# Binder edits against CGI-121

The target is the kinase binding protein CGI-121 from Methanomicrobiales.

Target sequence: MNGDTRTCEIRAATCWIADVPSFLSRLREIAKQFSTHLICFNADILAGKRHAEAALRYAVRSCRKGAAISNTLEMEALLYAAGSRQCNVAASFGIHDGENHLWVCCYPLSSGIWDALSADVSFTDGTGQDTIDGEKRDGLMKIFGITSEELGTLDNPEKIVDLVLERVALLEVQR

Starting binder: MKEEIKKELKELIEKYVDFADDLDWIYFIAINLAKDPEKIELIAEIFEEKGDELQEVLEKAKEKRKQ

All structures and binding outcomes here are computational predictions, and none has been measured.

## Round 1: Y16F

Y16F moves predicted binding downward from the starting design, the first baseline. The edit removes the hydroxyl from binder Tyr16 in helix 1. Neither version can be placed reliably on the target, so contacts cannot explain the drop. The baseline stays.

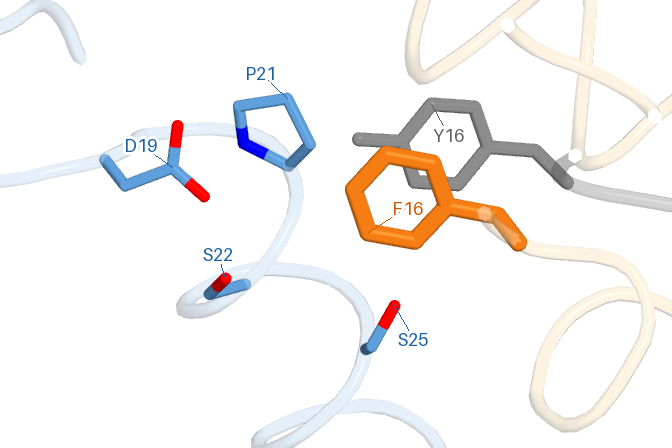
Y16F near target Asp19, Pro21, Ser22 and Ser25, with the old side chain gray, the new one orange and target residues blue. These views use one predicted model apiece and draw its polar contacts as dashes; the description keeps to bonds found in a majority of the models.

## Round 2: F19Y and W25L

Under F19Y and W25L, predicted binding is impaired. The binder gains a hydroxyl in helix 1 and trades a broad indole for a smaller aliphatic group in helix 2. There is again no dependable model of the complex to interpret, and neither edit is kept.

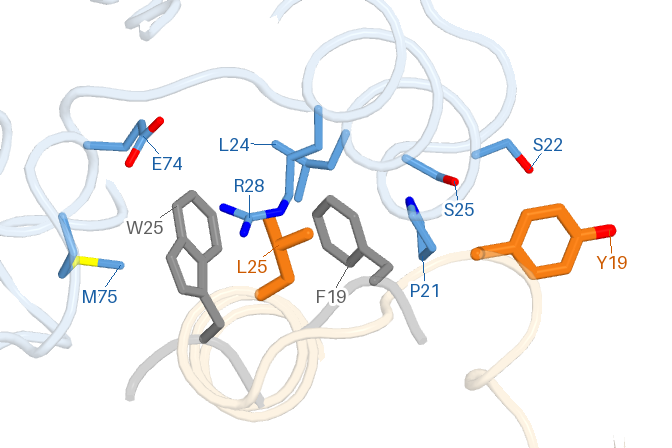
F19Y and W25L with target Pro21, Ser22, Leu24, Ser25, Arg28, Glu74 and Met75.

## Round 3: Y27Q

Logged Y27Q. Predicted affinity: greatly improved. The binder now takes up a well-defined position, with its Gln27 in helix 2 resting against target Cys87. A plausible reading is that tyrosine is too bulky for this spot, while the slimmer, flexible glutamine lets the helix settle. This design becomes the baseline.

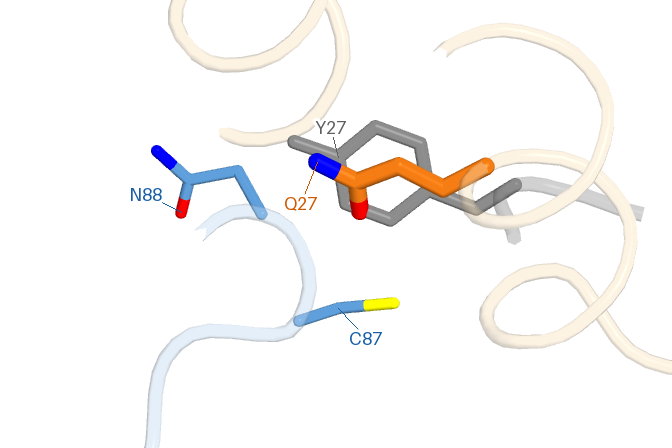
Y27Q beside target Cys87 and Asn88.

## Round 4: D21Y and A44L

For D21Y with A44L, the computed binding call is weaker than the baseline. Binder Asp21, in the loop between the first two helices, forms a salt bridge with target Arg28. Tyr21 hydrogen-bonds to that arginine and lies against it, without the charge pairing. In helix 3, binder Leu44 touches target Asn88, as alanine does.

Two contacts disappear elsewhere: binder Phe19 with target Leu24, and binder Ile31 with target Ala91. The added bulk may disturb the fit, though either edit could be responsible. Both are dropped.

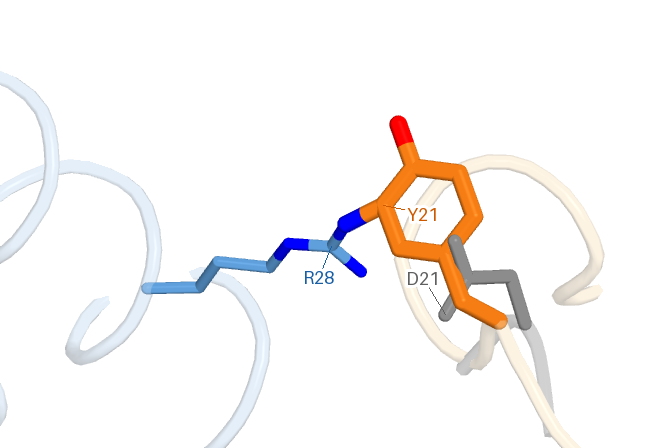
D21Y beside target Arg28.

## Round 5: D21K and D22K

D21K and D22K send predicted binding sharply downward. In the baseline, binder Asp21 pairs with target Arg28, and binder Asp22 touches target Asn71. With two lysines in the loop, the binder has no reliable placement. Reversing both charges near an arginine probably introduces repulsion. The baseline is unchanged.

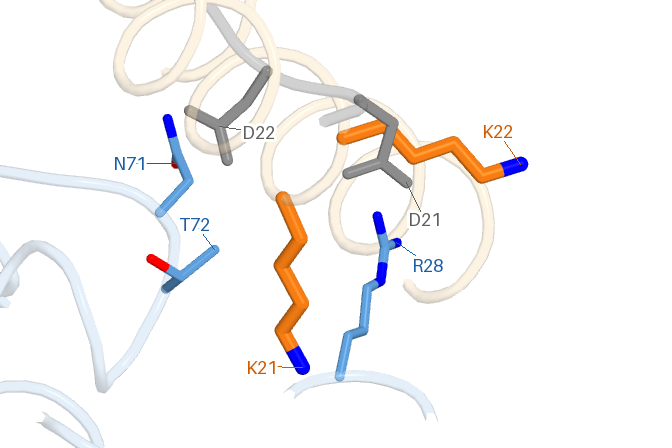
D21K and D22K with target Arg28, Asn71 and Thr72.

## Round 6: F28Y

Modelled binding under F28Y is severely impaired. Binder Phe28, in helix 2, nestles among target Leu24, Met75, Leu78, Ala91, Gly94 and Ile95. Tyrosine keeps the first four contacts and hydrogen-bonds to the backbone of target Ile95, but loses the packing against Gly94 and Ile95. That bond apparently does not repay the cost of fitting a hydroxyl into a largely nonpolar pocket. Phenylalanine stays.

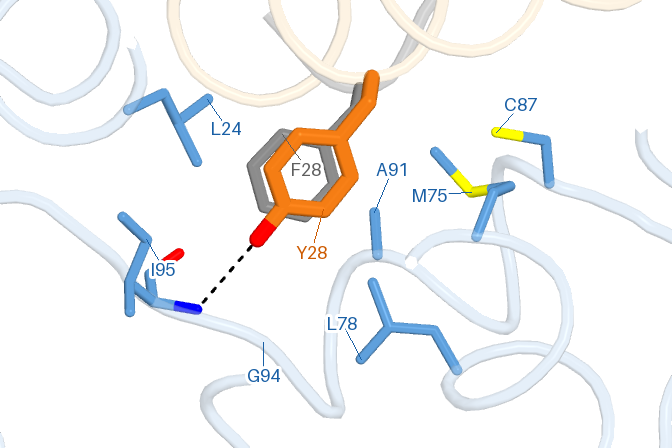
F28Y among target Leu24, Met75, Leu78, Cys87, Ala91, Gly94 and Ile95.

## Round 7: F19E and D24F

Logged F19E with D24F. Expected affinity: much worse. Binder Phe19 covers target Pro21, Leu24 and Ser25, whereas Glu19 retains only the backbone hydrogen bond to target Arg28. In helix 2, binder Asp24 hydrogen-bonds to target Ser70 and touches Met75. The phenylalanine replacing it contacts target Ser70, Met75 and Cys87, but its ring cannot make that bond.

One edit thus removes nonpolar packing and the other a polar link, and either could account for the loss. Neither is carried forward.

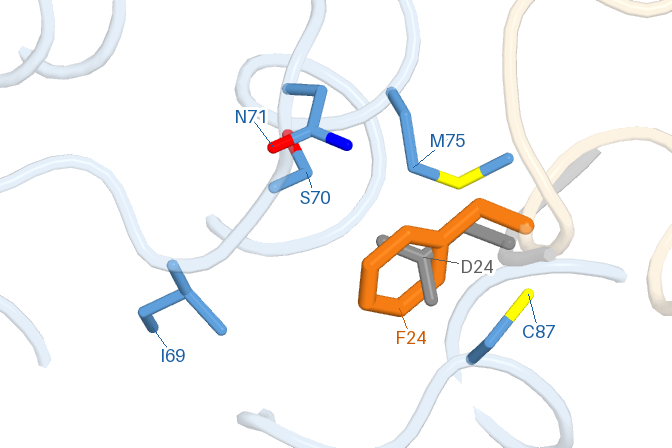
D24F with target Ile69, Ser70, Asn71, Met75 and Cys87.

## Round 8: F19I and D22H

For F19I with D22H, the computed binding call is improved over the baseline. Binder Ile19 gives up target Leu24 but keeps Pro21, Ser25 and the backbone bond to Arg28. In the loop, binder His22 reaches target Thr72 as well as Asn71. Nearby, binder Asp24 moves its hydrogen bond from target Ser70 to the backbone of Asn71.

Isoleucine seems to preserve enough nonpolar contact, and histidine may seat the loop better, but their contributions cannot be separated. Both enter the baseline.

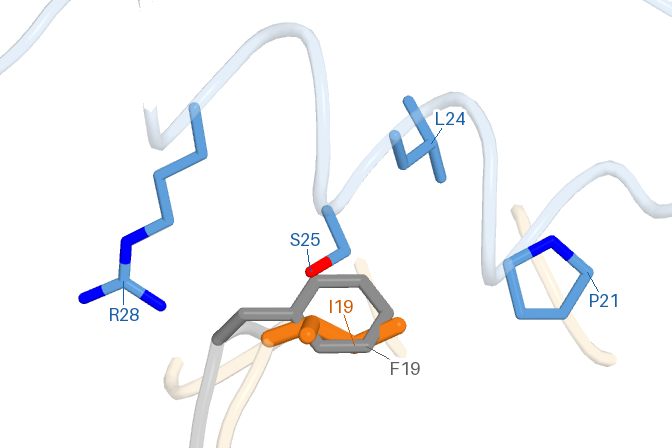
F19I with target Pro21, Leu24, Ser25 and Arg28.

## Round 9: D18E and D24I

With D18E and D24I, the direction of predicted binding is steeply downward. Binder Asp18, in helix 1, bonds to target Arg28 through its backbone, while binder Asp24 bonds to the backbone of target Asn71 and touches Met75. The variant yields no trustworthy complex.

Glutamate could in principle keep a backbone bond, whereas an isoleucine side chain cannot accept a hydrogen bond. That makes D24I the likelier cause, although it is not tested alone. Both edits are set aside.

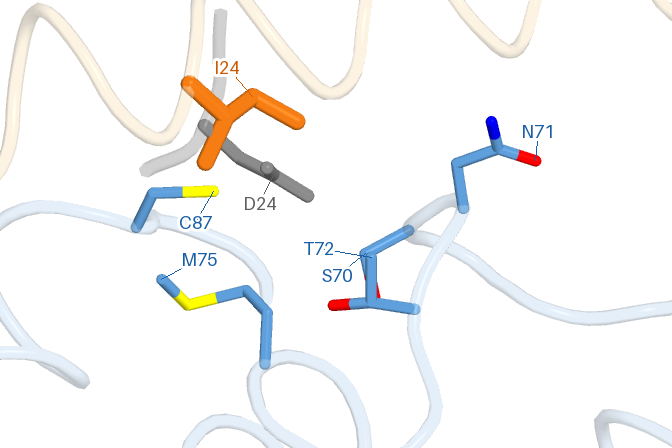
D24I with target Ser70, Asn71, Thr72, Met75 and Cys87.

## Round 10: Y16F

Under Y16F, now applied to the current baseline, predicted binding is heavily impaired. Binder Tyr16 lies against target Pro21, and with phenylalanine the binder's placement becomes uncertain. Aromatic rings generally sit well on proline, but here the hydroxyl appears to matter too. It has no modelled bond to the target, so the contacts do not say why. Tyrosine is retained.

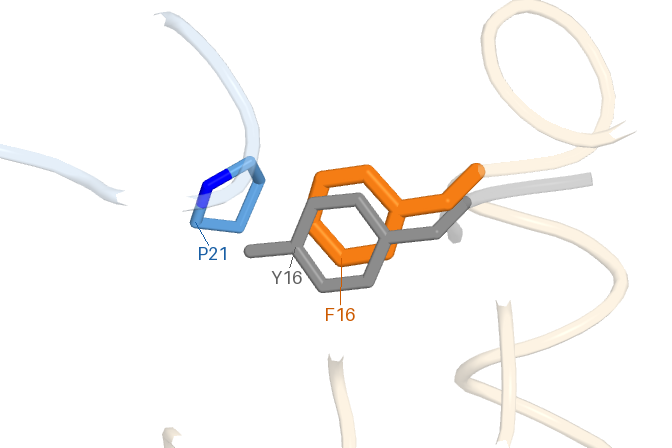
Y16F beside target Pro21.

## Round 11: D21P and N32K

Logged D21P with N32K. Predicted affinity: improved. Binder Pro21 gives up the salt bridge to target Arg28 and makes no lasting target contact. In helix 2, binder Asn32 touches only target Val20. Lys32 keeps that contact, extends along target Ala91 and His96, and hydrogen-bonds to the backbones of target Ala91 and Ile95.

Lysine's long chain offers packing surface, and its amine suits backbone carbonyls, which may explain the gain. Proline might also help by stiffening the loop. Neither edit is isolated, but the salt bridge is dispensable in this combination. Both join the baseline.

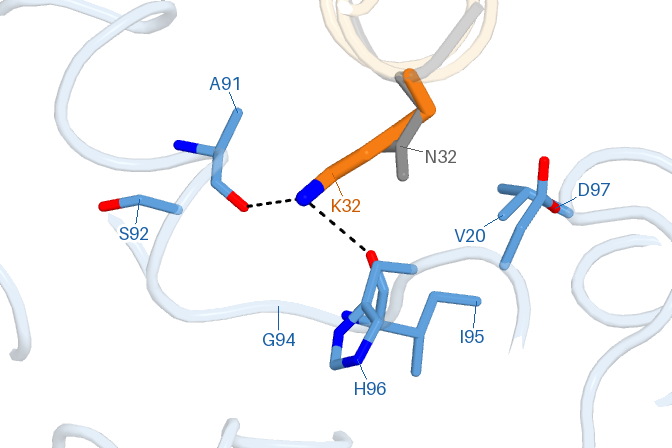
N32K with target Val20, Ala91, Ser92, Gly94, Ile95, His96 and Asp97.

## Round 12: Y16L

For Y16L, the computed binding call is far weaker than the baseline. Binder Leu16 loses the contact that tyrosine makes with target Pro21 and finds no stable substitute. The binder shifts, and its Ile19 loses the backbone bond to target Arg28. This suggests that tyrosine helps position helix 1 in a way that hydrophobicity alone cannot. The edit is dropped.

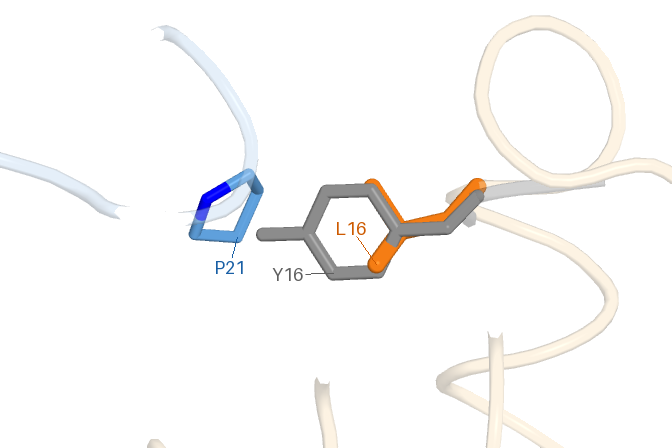
Y16L beside target Pro21.

## Round 13: L33Y

L33Y takes predicted binding far downward. Binder Leu33, in helix 2, only grazes target Pro21, yet the tyrosine variant has no well-defined binding position. So slight a contact does not explain the result, though the larger ring might crowd the target or the binder's own helices. Leucine stays.

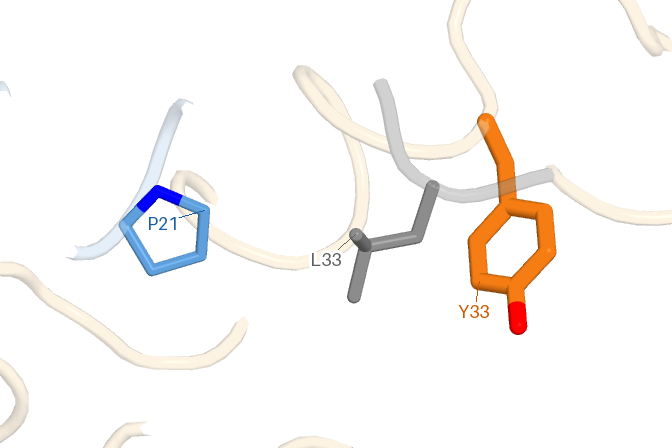
L33Y near target Pro21, with the variant laid onto the baseline's pose.

## Round 14: D24N and Q27I

Expected binding under D24N and Q27I is impaired. In the baseline, binder Asp24 hydrogen-bonds to both the backbone and the side chain of target Asn71. Asn24 makes neither bond, although it keeps target Met75 and adds Cys87. Binder Ile27 only brushes target Cys87, which glutamine contacts more fully.

The charged carboxylate may be the better hydrogen-bond acceptor here, and branched isoleucine may lack glutamine's reach. The two effects are confounded, and neither edit is kept.

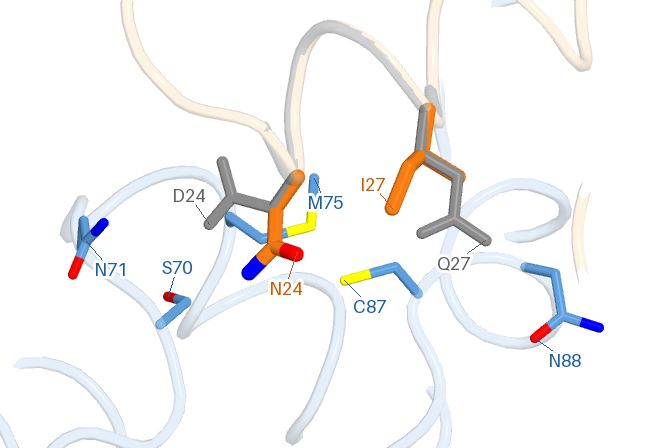
D24N and Q27I with target Ser70, Asn71, Met75, Cys87 and Asn88.

## Round 15: Y16Q and I19V

Logged Y16Q with I19V. Modelled affinity: much worse. In the baseline, binder Tyr16 and Ile19 both rest on target Pro21, and Ile19 also meets target Ser25 and bonds through its backbone to Arg28. The variant cannot be placed with confidence. Removing the ring and shortening its neighbour probably leaves helix 1 too little surface against this patch. The baseline stands.

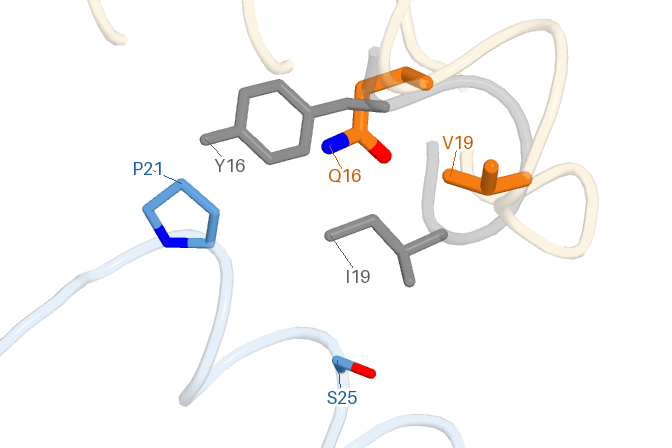
Y16Q and I19V near target Pro21 and Ser25, with the variant laid onto the baseline's pose.

## The best design

The best design comes from round 11 and carries F19I, D21P, D22H, Y27Q and N32K. Its interface is confidently modelled, and its predicted binding is far better than that of the start.

Final binder: MKEEIKKELKELIEKYVDIAPHLDWIQFIAIKLAKDPEKIELIAEIFEEKGDELQEVLEKAKEKRKQ

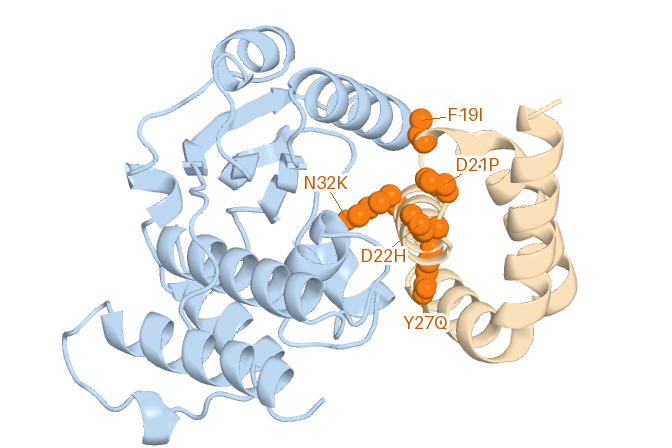
The final complex, with the target pale blue, the binder pale orange and the side chains that differ from the start as orange spheres.

## What the predictions favor

Binder helix 2 carries most of the modelled interface. Its Trp25 and Phe28 share the nonpolar surface of target Leu24, Met75 and Leu78, and the tryptophan also hydrogen-bonds to target Thr72. Binder Ile29 adds packing against target Leu24, and binder Ile31 against target Asn88 and Ala91.

Around this core, the predictions favor polar binder side chains: Asp24 to bond with target Asn71, Gln27 against target Cys87, and Lys32 to reach the backbones of target Ala91 and Ile95. Of the retained edits, only Y27Q shows its benefit alone. Binder Lys35 also pairs with target Asp97, though it is never varied.

In binder helix 1, they favor tyrosine specifically at position 16 and a sizeable nonpolar residue such as isoleucine at 19, both covering target Pro21. The binder loop accommodates Pro21 and His22, with the histidine against target Asn71 and Thr72.

Single edits argue against tyrosine at binder positions 27, 28 and 33, and against phenylalanine or leucine at 16. Paired edits argue, less directly, against replacing binder Asp24, placing an acid at position 19, or putting lysines at both 21 and 22.